Client: My target is the ribosome association toxin RatA from Steroidobacteraceae: MSAPAAGAFTIERSEARYVDKRFRYELIVTLDAPIERVDEVLRDYADYPSLNHRILESKILERPAPDTVTLETTVEVCFGWFCRNVTRVERVQESKYALLAVADPERSDVKFSETRSELSTGHHGATRVKYVTNVVPGFWVPALGGRRMLLRTLENETRDLFMNVEEKARDPAATPP

My starting minibinder is: NPHINMSEEQLKEAAAFFLDFKREMREAENGDGEEAKIIIKGFAEPLGYMSEDDIKQMFAFAAEMEAQQ

Predicted structure:
Amino acid sequence: MSAPAAGAFTIERSEARYVDKRFRYELIVTLDAPIERVDEVLRDYADYPSLNHRILESKILERPAPDTVTLETTVEVCFGWFCRNVTRVERVQESKYALLAVADPERSDVKFSETRSELSTGHHGATRVKYVTNVVPGFWVPALGGRRMLLRTLENETRDLFMNVEEKARDPAATPP
Amino acid sequence: NPHINMSEEQLKEAAAFFLDFKREMREAENGDGEEAKIIIKGFAEPLGYMSEDDIKQMFAFAAEMEAQQ
């Protein structure tokens, strides 16, 4: 693998596994963008569809507290030739350079979903992101081929998301209003 | 009805899903029926995206794959 180009993110860890009946993905990546800008992009919840073409809709339902958002997202999840929409209603707990999103199973197409992102400062003004998600789908995933496809999709689409986060965080004109 | 022309590779993927469906339904029949409902819905949705010819071919591939086990 060649050295990353200017503006390309650097992957330290990318690990997708099916363990304990959960789909788990861990990504540790360095983005060539300032931490404040990365944080702003990740908190621009309504603009998430611009970060990945599989995110069809993302909207804030309410802010029950200053550091808490109820977020509804709809994502297209594809298994080769077949795609389905997966809606999650999540409570997002905001803290300094960190987000914890937990799905409400009664309002979501998942039985369980917990996603954490944590930002830290890297060298030369870069941002290190640790992203961990654990999901139990509320829909059937065929054991032999479907698990592998879903893990690959989770990895590919999450990497694409953070590549676009980097791009947006580096672009002064793309700053959210 | 929306459908696409499926490649041979996609049809074999669909056939593998059908074989998983059969196996998992046999296992789910011993439960309270909730898992079976999820499996049935999960298999039925993809079929709505397939033409009749693709469905026939999927079953043909599934029979081939099963015979090789």

How does it sit?

Consultant: Every structure and binding outcome here is computed, not measured. The binder's first two helices meet a largely hydrophobic surface. Binder Phe21, Ile38, Ile39 and Phe43 gather around target Trp140, to which Glu24 hydrogen-bonds. Binder Phe17 and Asp20 lie against the target loop bearing Pro142 and Leu144, while Pro46 covers target Trp81 and Phe82.

Client: How does binding shift, if at all, with F43D?

Consultant: Predicted binding drops sharply. Phe43, in helix 2, rests against target Trp140; with aspartate, no reliable pose emerges. Burying a charge beside that ring is probably costly.

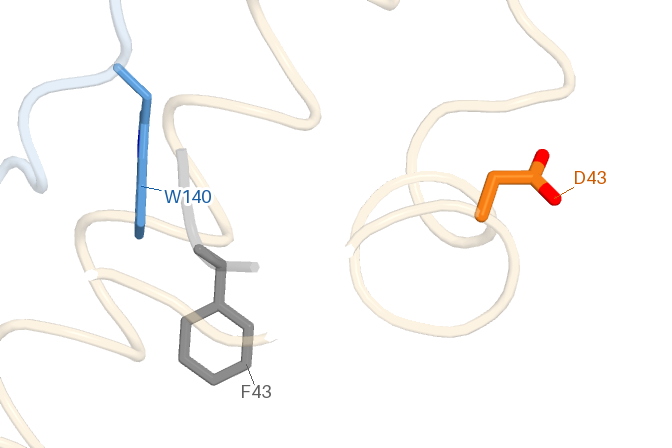
F43D overlaid on the starting pose near target Trp140, with the old side chain gray, the new orange and the target blue. Here and below, any dashes link polar atoms that lie close in one sampled model; the text goes by what most predictions agree on, which may be fewer bonds.

Client: Is D20S+K56A positive, negative or null for affinity?

Consultant: Positive, as predicted, so this becomes the current lead. In helix 1, Ser20 keeps aspartate's hydrogen bond to the target's Leu144 backbone and adds one to Ala143's. A small, neutral hydroxyl may suit that loop. Position 56 makes no lasting target contact either way, though the swaps aren't tested separately.

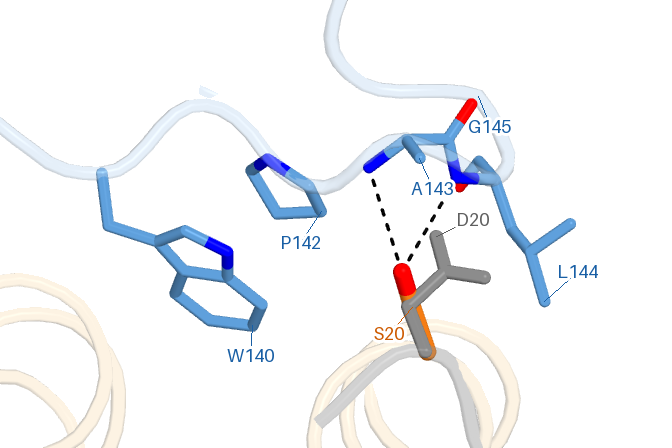
D20S beside target Pro142, Ala143 and Leu144.

Client: With A16S+E24K, is binding tightened or loosened?

Consultant: Greatly loosened in the model, with no dependable pose. Ala16 only grazes target Leu144, whereas Glu24 hydrogen-bonds to target Trp140 and the Ala143 backbone. Lysine cannot accept hydrogen bonds, making it the likelier cause.

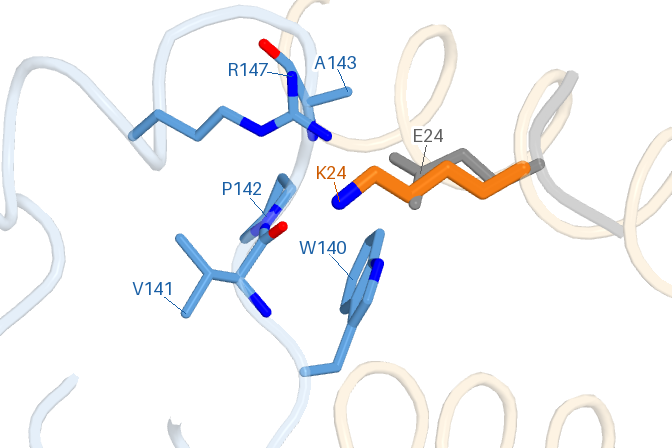
E24K overlaid on the lead's pose near target Trp140, Ala143 and Arg147.

Client: Does F43I make the association less stable?

Consultant: Yes, it is predicted to be less stable. Isoleucine still touches target Trp140, but its shorter, branched shape may fit less well than phenylalanine's flat ring.

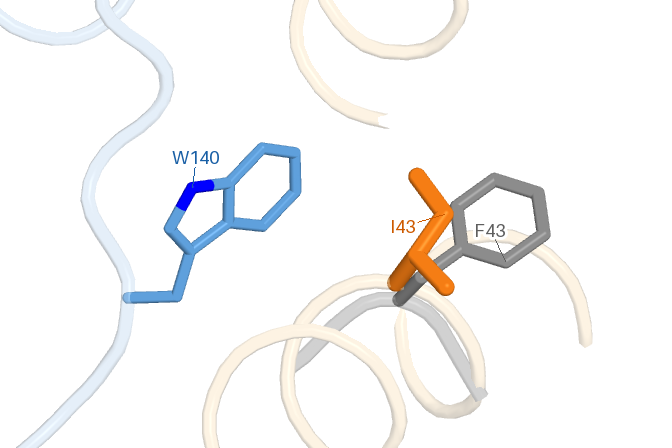
F43I beside target Trp140.

Client: Does P46M give better affinity than the current lead has?

Consultant: Yes, far better predicted affinity, and it is carried forward. Like proline, Met46 contacts target Trp81 and Phe82, but its flexible chain may fit them more closely and ease strain in helix 2. Binder Glu13 and Tyr49 also gain contact with target Trp81, and Ile38 with target Gly138, although Glu24 loses its packing against target Trp140.

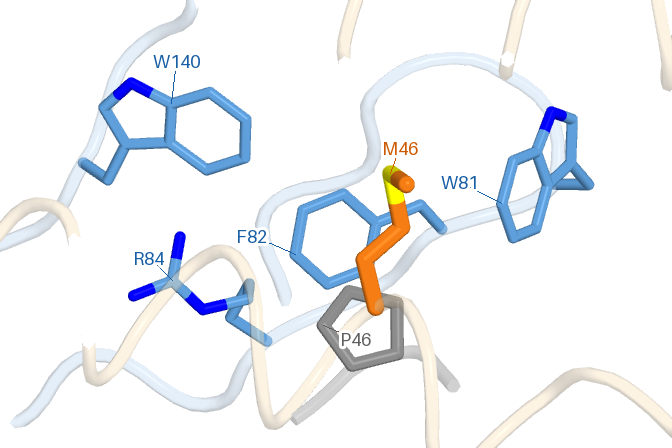
P46M near target Trp81, Phe82 and Trp140.

Client: How does binding shift with I4E+L19I+R23V?

Consultant: Predicted binding hardly moves, so the lead stays. Position 4, in the opening loop, lets go of target Trp81. In helix 1, position 19 settles closer to target Leu144 while position 23 loses its faint contact there. These changes may be minor, or may cancel.

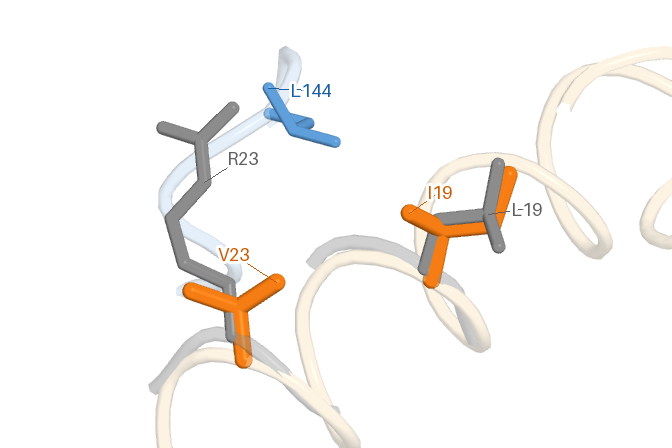
L19I+R23V near target Leu144.

Client: How would you rate S20L+E24K+M50I for affinity?

Consultant: Strongly negative in the prediction, which finds no convincing pose. The swaps remove the Ser20 and Glu24 side chains that hydrogen-bond to the target's Trp140 loop, and alter Met50 beside target Trp81. I suspect the lost bonds, but no swap is isolated.

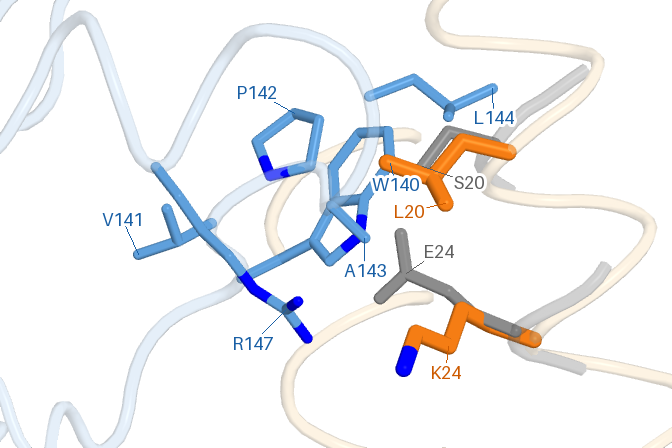
S20L+E24K overlaid on the lead's pose near target Trp140, Ala143 and Leu144.

Client: Does F17L+E35M tighten or loosen binding?

Consultant: It loosens it, going by the model. Phe17 spans target Phe79, Pro142 and Met149; the smaller leucine keeps only Pro142. In helix 2, Met35 gives up glutamate's salt bridge to target Lys111. Either loss could matter.

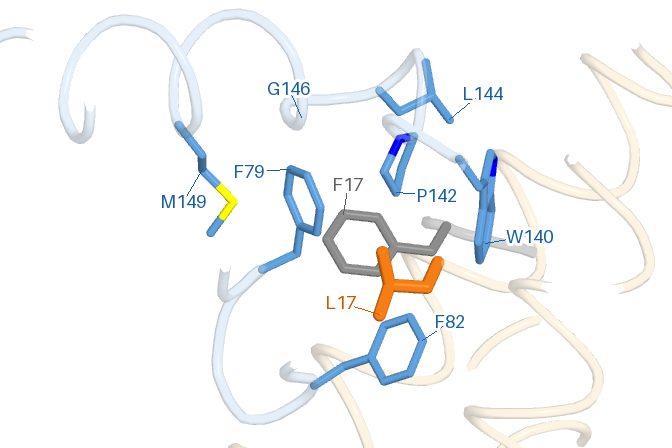
F17L near target Phe79, Pro142 and Met149.

Client: Does E52D destabilize the association?

Consultant: No, computed stability is about the same. Position 52, in helix 3, has no persistent target contact with either acid.

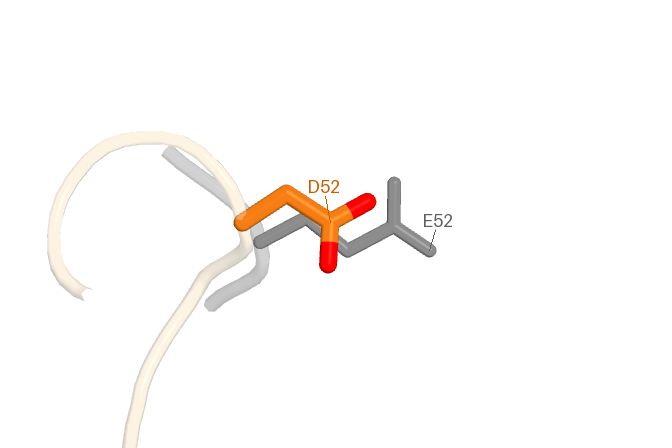
E52D, with no target residue near enough to draw.

Client: Does E13Q+A16I+M50L improve on the current lead's affinity?

Consultant: Yes, predicted affinity improves, making this the current lead. Ile16 rests against target Leu144, which alanine only brushed, and Leu50, in the loop after helix 2, maintains contact with target Trp81. Gln13 loses glutamate's hydrogen bond to that tryptophan. The added hydrophobic contact may outweigh this, but the credit belongs to the set.

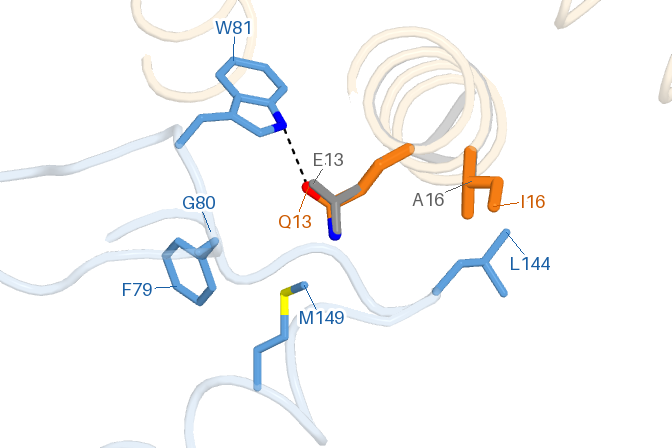
E13Q+A16I near target Trp81, Leu144 and Met149.

Client: Which way does binding shift, if any, with Q13N+R23P+E24F?

Consultant: Steeply downward in the prediction, leaving no trustworthy pose. Gln13 and Arg23 only skim the target, but proline could disrupt helix 1, and phenylalanine cannot reproduce Glu24's hydrogen bonds to target Trp140 and Ala143.

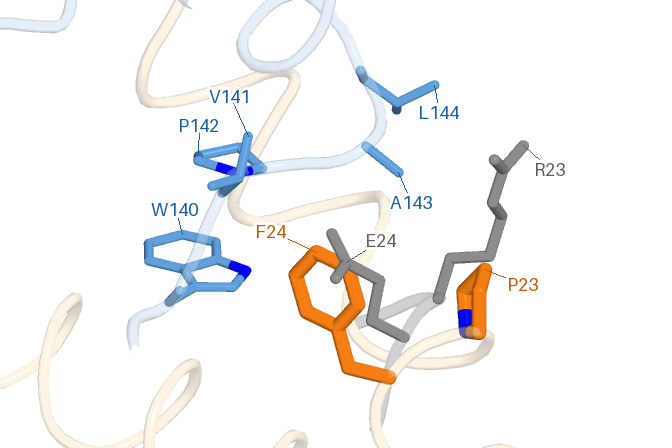
R23P+E24F overlaid on the lead's pose near target Trp140, Ala143 and Leu144.

Client: Would you rate F17I+F43W positive, negative or null?

Consultant: Negative for predicted affinity. Ile17 keeps target Pro142 and reaches Trp140, but loses Phe79 and Met149. Binder Trp43 still meets target Trp140, though its bulk may displace neighbors: binder Ile38 loses contact with target Gly138.

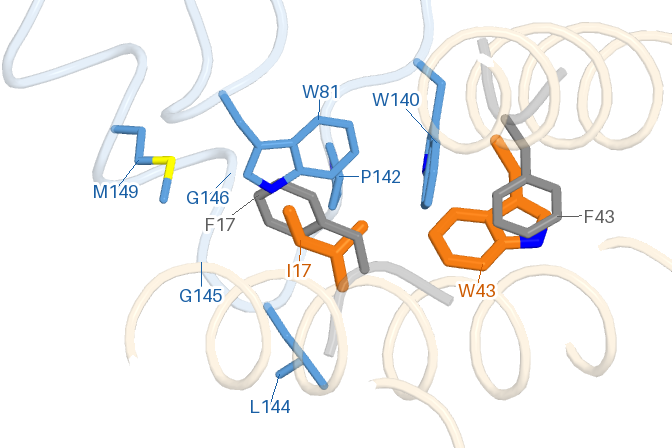
F17I+F43W near target Trp140, Pro142 and Met149.

Client: Is binding tightened or loosened with Y49M?

Consultant: Neither, by the look of the prediction, so tyrosine stays. Methionine keeps target Phe82 but loses Trp81 and the hydrogen bond to the Cys83 backbone. Those contacts seem dispensable, or binder Phe17's new contact with target Phe82 compensates.

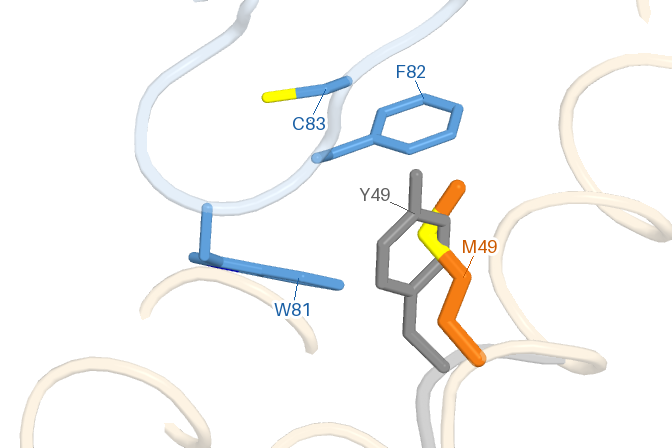
Y49M beside target Trp81, Phe82 and Cys83.

Client: Does M6I+S20V+Y49D make the complex less stable?

Consultant: Yes, much less stable as modelled. Ile6 still touches target Trp81. Val20 sits against the target loop without serine's hydrogen bonds, and Asp49 hardly reaches target Trp81 and Phe82. Lost bonds and a charge beside aromatic rings could both contribute.

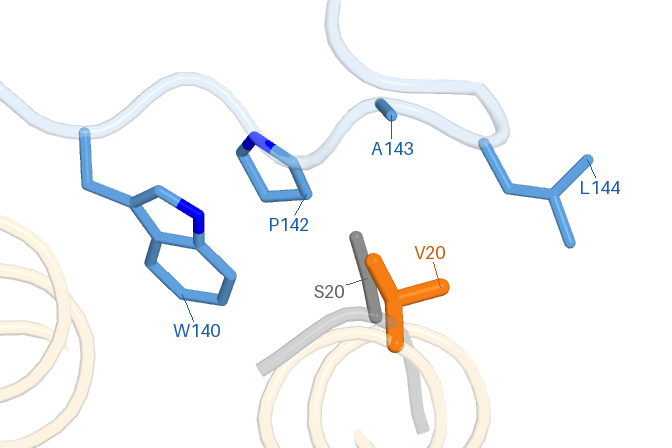
S20V near target Pro142, Ala143 and Leu144.

Client: Does I39A+M46F offer better affinity than the current lead?

Consultant: No, predicted affinity is poorer. Ala39 retains little of isoleucine's contact with target Trp140, and binder Phe21 loses that ring too. Phe46 still meets target Trp81 and Phe82, so thinner packing around Trp140 is a plausible cause, though the stiffer Phe46 may share it.

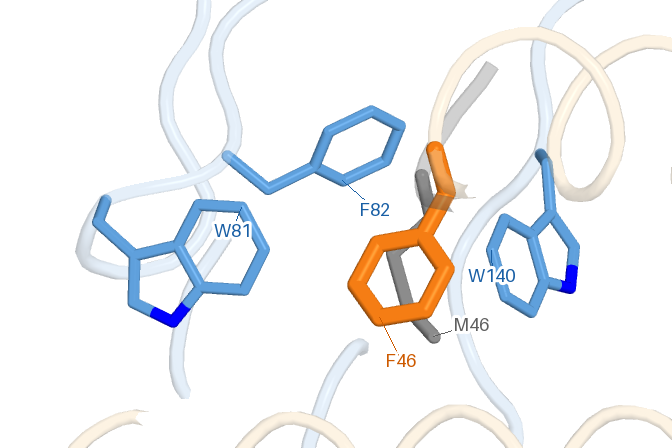
M46F near target Trp81, Phe82 and Trp140.

Client: How does binding shift with Q13M?

Consultant: Predicted binding is essentially unchanged. Methionine lies against target Met149, which glutamine merely grazes, but the extra contact brings no evident benefit.

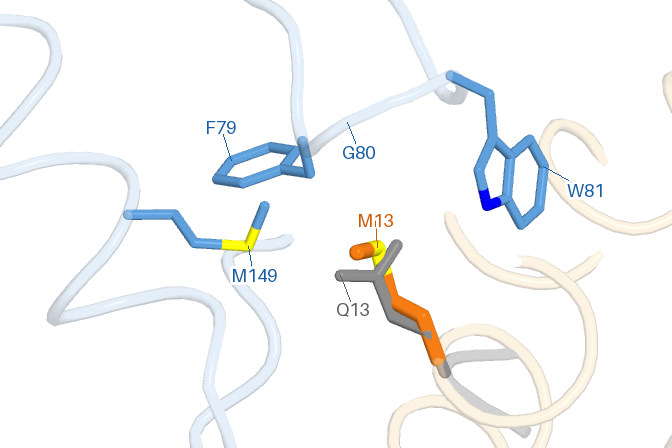
Q13M near target Trp81 and Met149.

Client: Which design comes out best?

Consultant: The one carrying E13Q+A16I+D20S+P46M+M50L+K56A, predicted to bind far better than the start, with a confidently modelled interface: NPHINMSEEQLKQAAIFFLSFKREMREAENGDGEEAKIIIKGFAEMLGYLSEDDIAQMFAFAAEMEAQQ

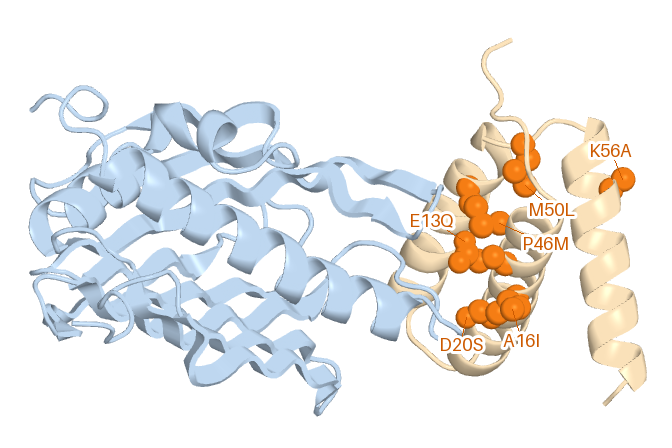
The final complex, with the target pale blue, the binder pale orange and changed side chains as orange spheres.

Client: So what does this target want from a binder?

Consultant: The predictions favor hydrophobic cover for its aromatic residues. Around target Trp140, that means binder Phe43, supported by Phe21, Ile38 and Ile39. Over target Trp81 and Phe82, it means Met46, the clearest single improvement, with tyrosine or methionine at 49. Binder Phe17 bridges target Phe79, Pro142 and Met149, and Ile16 covers target Leu144.

They also favor polar partners for the target loop: a small hydroxyl at binder position 20 and glutamate at 24, although both were changed only alongside other swaps. Positions 13 and 52 appear more tolerant. The predictions argue against charge at 43 and, less directly, against charge at 49, smaller side chains at 17 or 39, and giving up the hydrogen bonds from Ser20 and Glu24.